The target is a GvpL/GvpF family gas vesicle protein from Streptomyces, possibly a single domain of it.

Target sequence: MTVYVYAITGAGHPCRLDGLSGVGADPSGVRTVTADALRAVVSDVREEPRPKRRDLTAHQEVQDRLMADGTALPLRFGYTAPDDDAVRAVLEDRGQEYLAILERLDGSAEFHLRVAQAERRPA

Starting minibinder sequence: GLRVDATLERLYRDKNGDLAAEFKVLVPKAFFAGGPPSHAQLVEIFRAATEAVRGDSERNYRIFQDMLKHPEDLTITLTETTPILNV

Folding the sequences together gives this model.
């Protein structure tokens, strides 16, 4: 068994996960792993999922729920850890970085901004 | 006024010779009325981005302030991105 990670949230995120099956051929539901002020949203999987349609959809459904209910840091498809202790170790090691990102994202959206000056105004 | 977090990604002349600046910005969701932003709102975001990066380069700040003197001459594109965490 390995741990599949969808996203990271702050401890104040409601994390309403009911009805989410999660990735995997025999999905085990979606749960959290907590370290200090952070949570990882995870599932238990038998093996690393490949990007099949059903698993990509399940991954997106979890992330969509989390981002609809609050601020979350989505991970790309496919990140796994060997166990909950490995997940906690990452959260503890990089916690200040993740907390800072979550605080910056709170109430905001990220954009690419391009500004071009088409021509100088004639005198 | 509007405050944003911003990082300047590129400042360059494109192949048409136009001066162009590219930023990654975090804009409060409340700033938008739920529809596409107006040109005036896009100028406000650019102005806020130039203030956010002001301490990085006085030369760049002066360039951005000069661009802002004639906002009608600016083409501004805003594209939403998803922050993805790589672990």
């Amino acid at each position: 068994m390995t741990v599949y990670v969808y996203a990271i949230t702050g401890a104040g995120h409601p994390c309403r996960l009911d009805g989410l099956s999660g990735v995997g051929a025999d999905p085990s539901g979606v749960r959290t792993v907590t370290a200090d002020a952070l949570r990882a949203v995870v599932s238990d999987v038998r093996e690393e999922p490949r990007p099949k349609r059903r698993d990509l959809t399940a991954h997106q459904e979890v992330q969509d729920r989390l981002m609809a209910d609050g601020t979350a840091l989505p991970l790309r498809f496919g990140y796994t850890a060997p166990d909950d202790d490995a997940v906690r170790a990452v959260l503890e090691d990089r916690g200040q970085e993740y907390l800072a990102i979550l605080e910056r994202l709170d109430g905001s959206a990220e954009f690419h901004l391009r500004v071009a000056q088409a021509e100088r105004r004639p005198a | 006024g509007l405050r944003v977090d911003a990082t300047l990604e590129r400042l360059y002349r494109d192949k048409n010779g136009d001066l162009a600046a590219e930023f990654k910005v975090l804009v409060p969701k409340a700033f938008f009325a739920g529809g596409p932003p107006s040109h005036a709102q896009l100028v406000e975001i650019f102005r806020a981005a130039t203030e956010a990066v002001r301490g990085d380069s006085e030369r760049n700040y002066r360039i951005f302030q000069d661009m802002l003197k004639h906002p009608e001459d600016l083409t501004i594109t805003l594209t939403e991105t998803t922050p993805i965490l790589n672990v």

All structures and binding outcomes here are computed, not measured.

## Step 1: L74Y/P83H

Binder L74, in strand 3, rests against target V115 and Q117, and loop residue P83 against target L105 and E110. The variant is expected to bind on par with the starting design, which remains the baseline. Y74 adds target A116, while H83 meets target I101 and hydrogen-bonds to E110. The loss of binder D14's salt bridge may offset these gains.

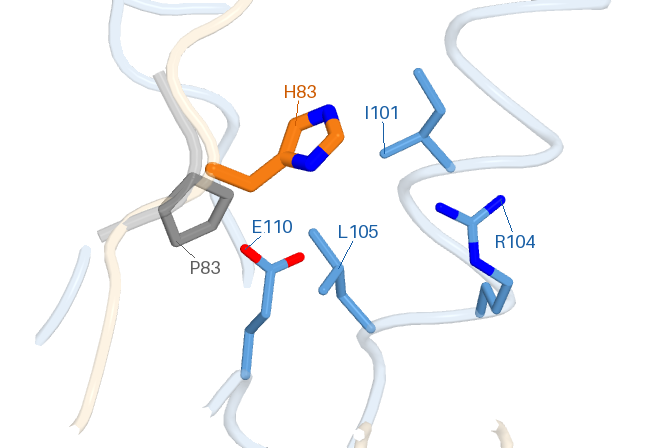
P83H near target I101, R104, L105 and E110, with the old side chain gray, the new one orange and target residues blue. In every panel, a dashed line is a polar contact in that particular model; the text follows the consensus of the predictions, so the two can differ.

## Step 2: E72K/D73N

Binder loop residue E72 has no steady target contact, and D73 forms a backbone hydrogen bond with target A118. Predicted binding is preserved, and the baseline stays. K72 makes no lasting contact either, and N73 keeps the bond, which needs no particular side chain.

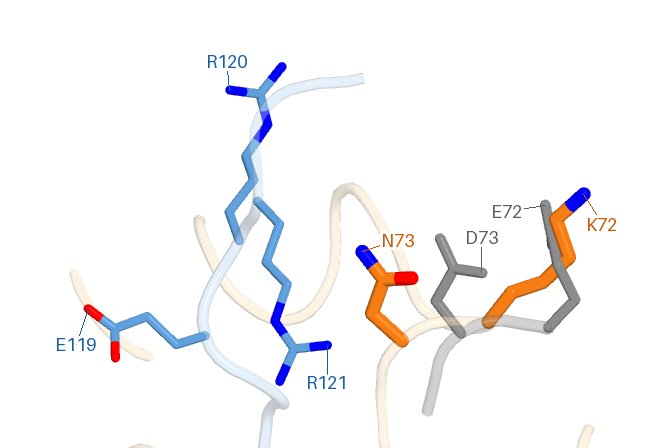
E72K/D73N near target E119, R120 and R121.

## Step 3: Y12E/D14Y

Both residues reach target R114 from binder strand 1, Y12 by a hydrogen bond and D14 by a salt bridge. Following the changes, modelled binding is unaltered, so neither is kept. E12 has no steady contact and Y14 only grazes R114, suggesting that these polar links add little.

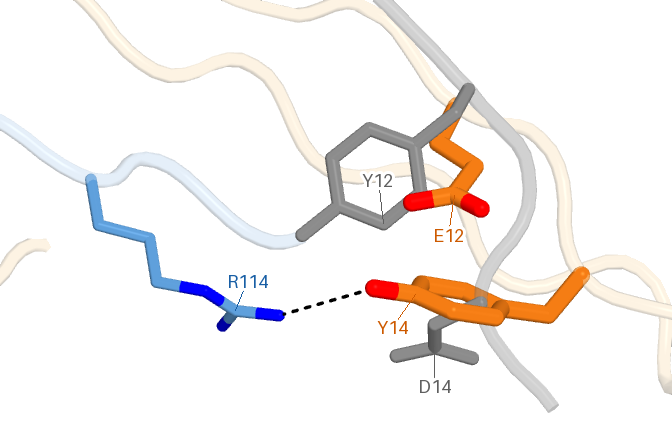
Y12E/D14Y near target R114.

## Step 4: D14E/D66E

Binder D14 pairs with target R114, while D66, in helix 2, just brushes target Q117. The computed call is that binding is flat, and the baseline stands. Each longer acid behaves like the one it replaces. Binder Y12 and E22 lose their polar links to R114, apparently at little cost.

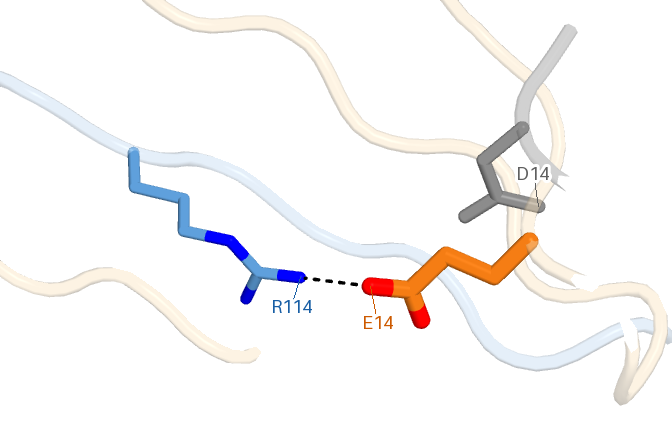
D14E beside target R114.

## Step 5: D18N/E22L

In binder strand 2, D18 touches target Q117 and A118, and E22 lies against target H112 and R114, forming a salt bridge with the arginine. The variant is predicted to match the baseline and is dropped. N18 retains only Q117. L22 still covers H112 and R114, so packing may serve here about as well as charge.

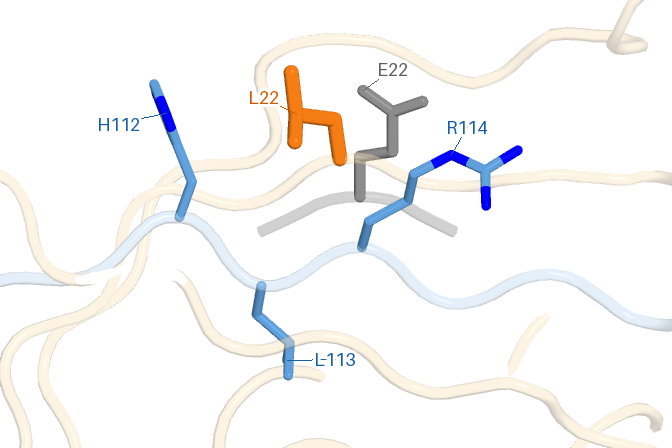
E22L beside target H112, L113 and R114.

## Step 6: D66E/L74I

Binder D66 skims target Q117, and L74 sits on target V115 and Q117. This mutant preserves predicted binding, leaving the baseline in place. Both replacements are chemically conservative and keep the same partners, which probably explains the tie.

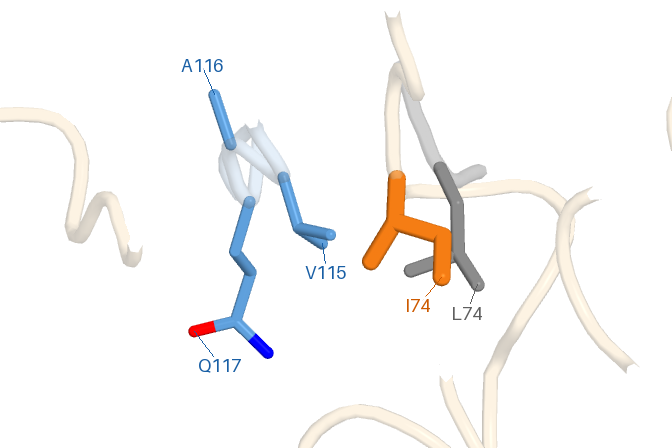
L74I beside target V115, A116 and Q117.

## Step 7: D5Y/D18G

Binder D5, in strand 1, forms a salt bridge with R104 on a target helix, while D18 touches target Q117 and A118. Following the changes, predicted binding is enhanced, and this design becomes the baseline.

Y5 lies against R104, and G18 only brushes target residues 117 to 119. An aromatic ring can cover an arginine without the cost of stripping water from an acid, and glycine may ease the backbone at the start of strand 2. Either could account for the gain.

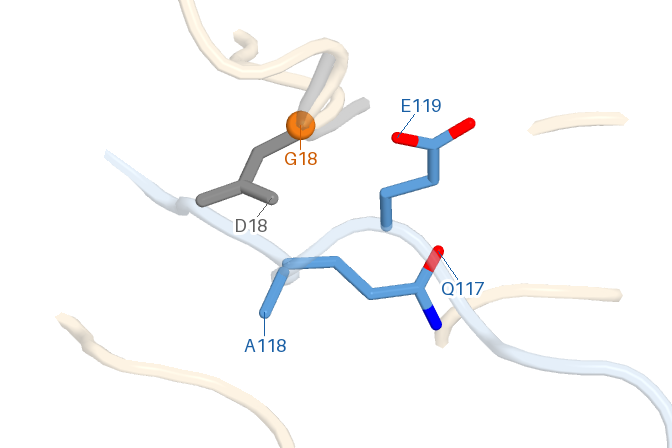
D18G near target Q117, A118 and E119.

## Step 8: F23D/L74E

Binder F23, in strand 2, packs against target L113 and pairs with its backbone. L74 covers target V115 and Q117. The prediction is that binding is flat, and the changes are discarded. D23 keeps only the backbone bond, and E74 only V115. Acids usually suit such a hydrophobic face poorly, and the contacts do not explain the tolerance.

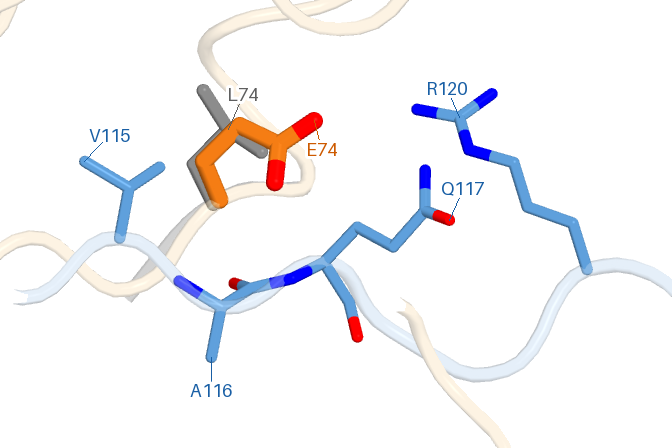
L74E near target V115, A116, Q117 and R120.

## Step 9: F46M/P83A

Binder F46 reaches from helix 1 to target V115, and P83 rests on target L105 and E110. The variant is predicted to bind more loosely than the baseline and is set aside.

M46 still meets V115, but A83 has no steady contact. Binder L26 also leaves target R104 and L105, and binder I84 leaves target P74. Alanine may be too small to seat this loop, whereas histidine kept contact in step 1, though F46M could contribute too.

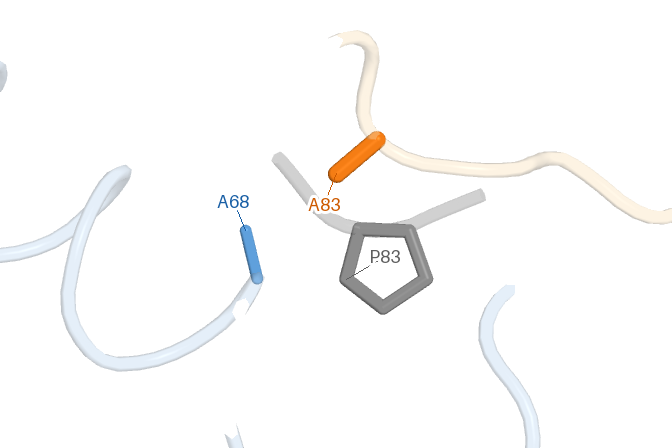
P83A near target A68, with the old binder laid onto the new pose.

## Step 10: A21Q/L85F

Binder A21, in strand 2, pairs with the backbone of target V115. L85, in the C-terminal tail, nestles among target L73, L75 and Y98 and bonds to the backbone of target P74. The mutant shows diminished predicted binding, so the baseline holds.

Q21 adds packing on V115 and F85 reaches target I101. However, binder M67 loses V115, binder I84 loses P74, and binder E22 loses its salt bridge. The larger side chains may crowd their neighbors out of place.

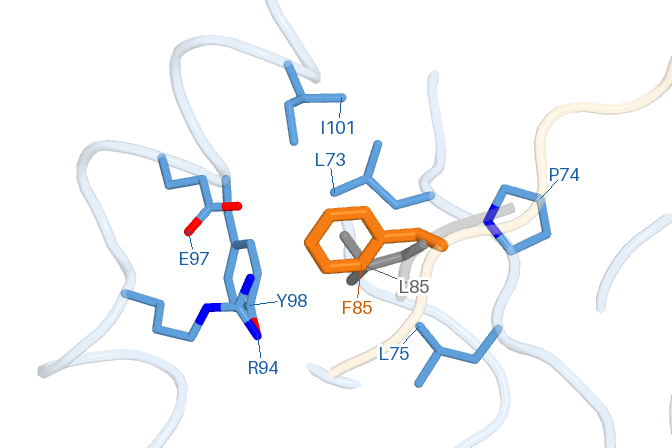
L85F among target L73, P74, L75, R94, E97, Y98 and I101.

## Step 11: N16F/I84L

Binder loop residue N16 grazes target E119, while I84, in the tail, spans target P74, L75 and R76. Following the changes, modelled binding is reduced, and neither is kept. F16 finds no steady partner, and L84 holds only P74. Leucine's different branching may cover this patch less well, although an unpartnered phenylalanine could also be a cost.

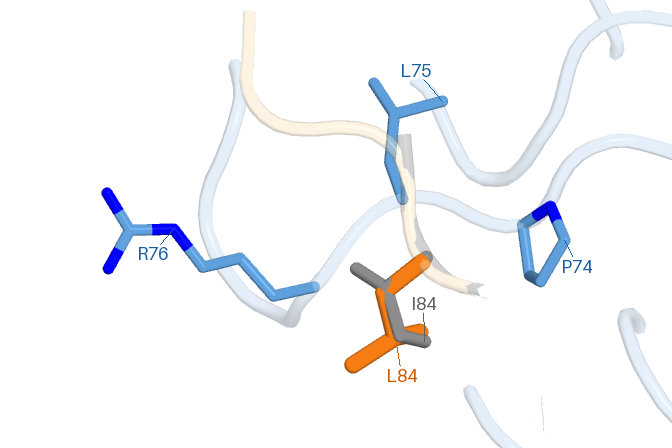
I84L beside target P74, L75 and R76.

## Step 12: Y5D/T79I

Binder Y5 lies on target R104, and T79, in strand 3, pairs with the backbone of target H112. The computed call is that binding is down, so the baseline keeps Y5 and T79. D5 restores the salt bridge and I79 retains the backbone bond. Together with step 7, this suggests that tyrosine suits R104 better than aspartate, though neither step changes position 5 alone.

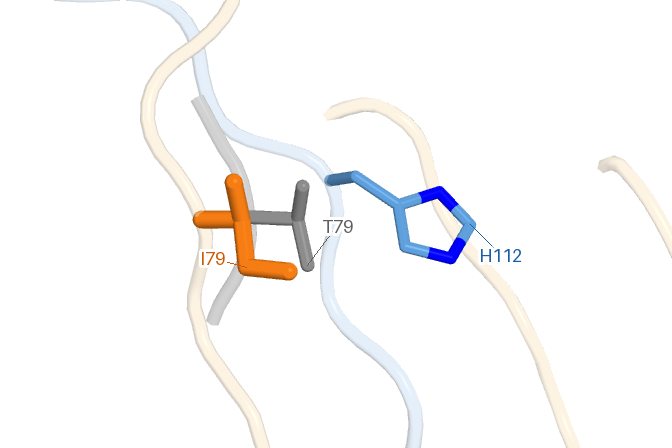
T79I beside target H112.

## Step 13: P28G/T82S

Binder P28, at the end of strand 2, brushes target G107 and S108. Loop residue T82 lightly touches target M67, P74 and E110. The variant is predicted to bind far more loosely than the baseline and is dropped.

G28 keeps its faint contacts, but S82 has no steady ones. Binder T81 loses a hydrogen bond to target E110, and binder P83 lifts off target L105 and E110. Both changes add flexibility, so the original residues may matter mainly for holding their neighbors in position.

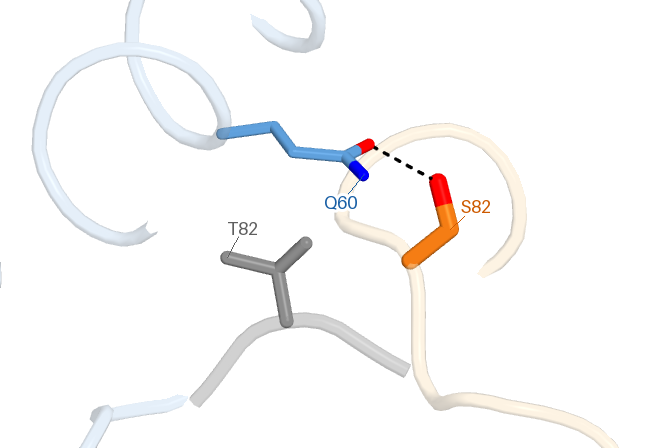
T82S near target Q60, with the old binder laid onto the new pose.

## Step 14: L74W/I84F

Binder L74 covers target V115 and Q117, and I84 spans target P74, L75 and R76. This mutant shows greatly enhanced predicted binding and becomes the baseline.

W74 adds target A116, F84 keeps all three partners, and binder P83 now meets target P74. Broad rings plausibly bury more surface at both sites. Tyrosine at 74 reached the same residues as tryptophan in step 1 without an overall gain, which hints at a role for F84, but neither change is tested alone.

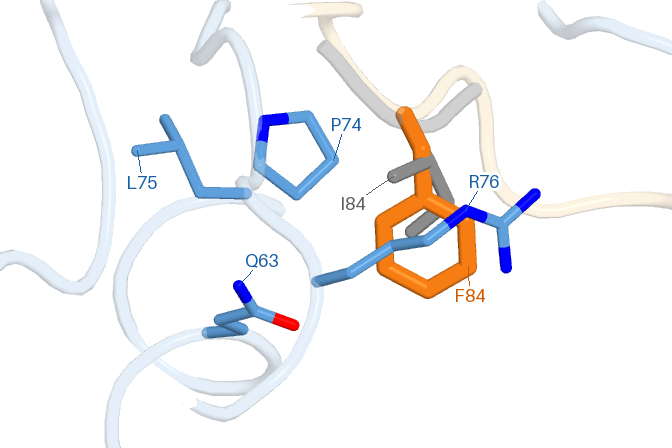
I84F near target Q63, P74, L75 and R76.

## Step 15: V27I/D73N

Binder V27, in strand 2, pairs with the backbone of target A109 and leans on target F111. D73 bonds to the backbone of target A118. Following the changes, predicted binding is unaltered, and the baseline stays. Both replacements keep those contacts. Binder V25 loses F111, so the larger isoleucine may simply redistribute the packing.

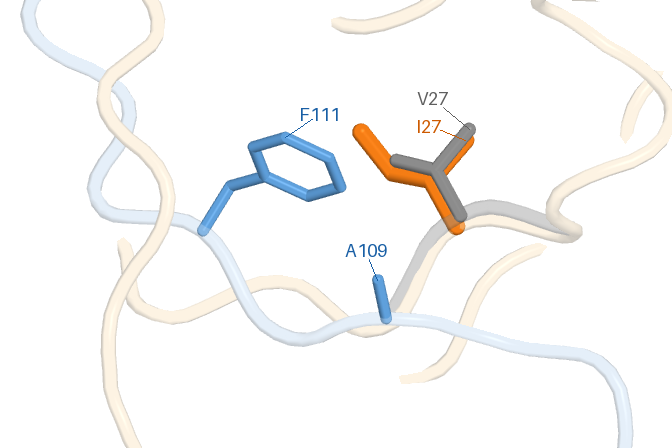
V27I beside target A109 and F111.

## Step 16: I45M/D73E

Binder I45, in helix 1, touches target L113, and D73 makes its backbone bond to target A118. The prediction is that binding is flat, and neither change is adopted. M45 supplies a similar hydrophobic contact and E73 keeps the bond, so both probably do the same jobs as before.

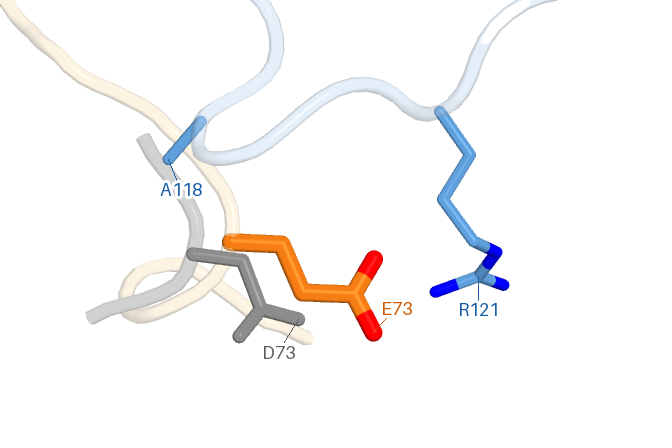
D73E near target A118 and R121.

## What the predictions favor

The best design comes from step 14 and carries D5Y/D18G/L74W/I84F. It is predicted to bind far better than the start, with a confidently modelled interface.

Final sequence: GLRVYATLERLYRDKNGGLAAEFKVLVPKAFFAGGPPSHAQLVEIFRAATEAVRGDSERNYRIFQDMLKHPEDWTITLTETTPFLNV

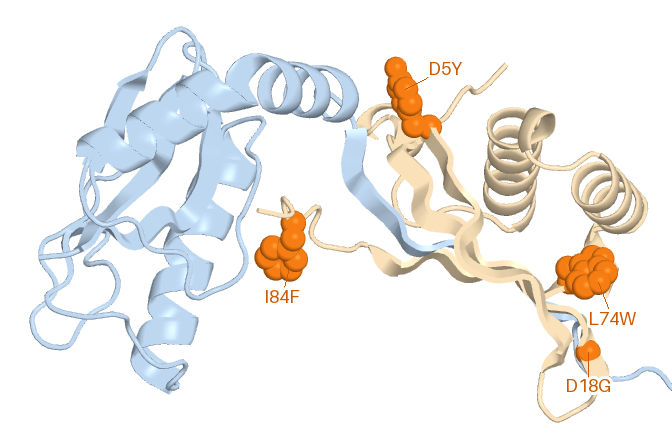
The final complex, with the target pale blue, the binder pale orange and the side chains that differ from the start as orange spheres.

The predictions favor a binder that pairs with both edges of the target strand running from S108 to A118, here through binder strands 2 and 3. Binder F23, V25, V27, F32, I45, F46 and L78 cover target F111, L113 and V115, with some tolerance for substitution. The binder's tail grips a second patch around target L73 to R76 and Y98.

The improving pairs place aromatic rings at binder position 5 against target R104, at 74 over target V115 to Q117, and at 84 over target P74 to R76, along with glycine at 18. Salt bridges to target R114 appear dispensable when removed individually, and binder positions 66, 72 and 73 accept the polar replacements tried.

Judging from paired changes, the predictions favor keeping binder P28 and T82, a side chain at 83 that reaches the target, and the modest sizes of A21 and L85. They disfavor leucine at 84 and, above all, changes that appear to loosen the loop leading into the tail.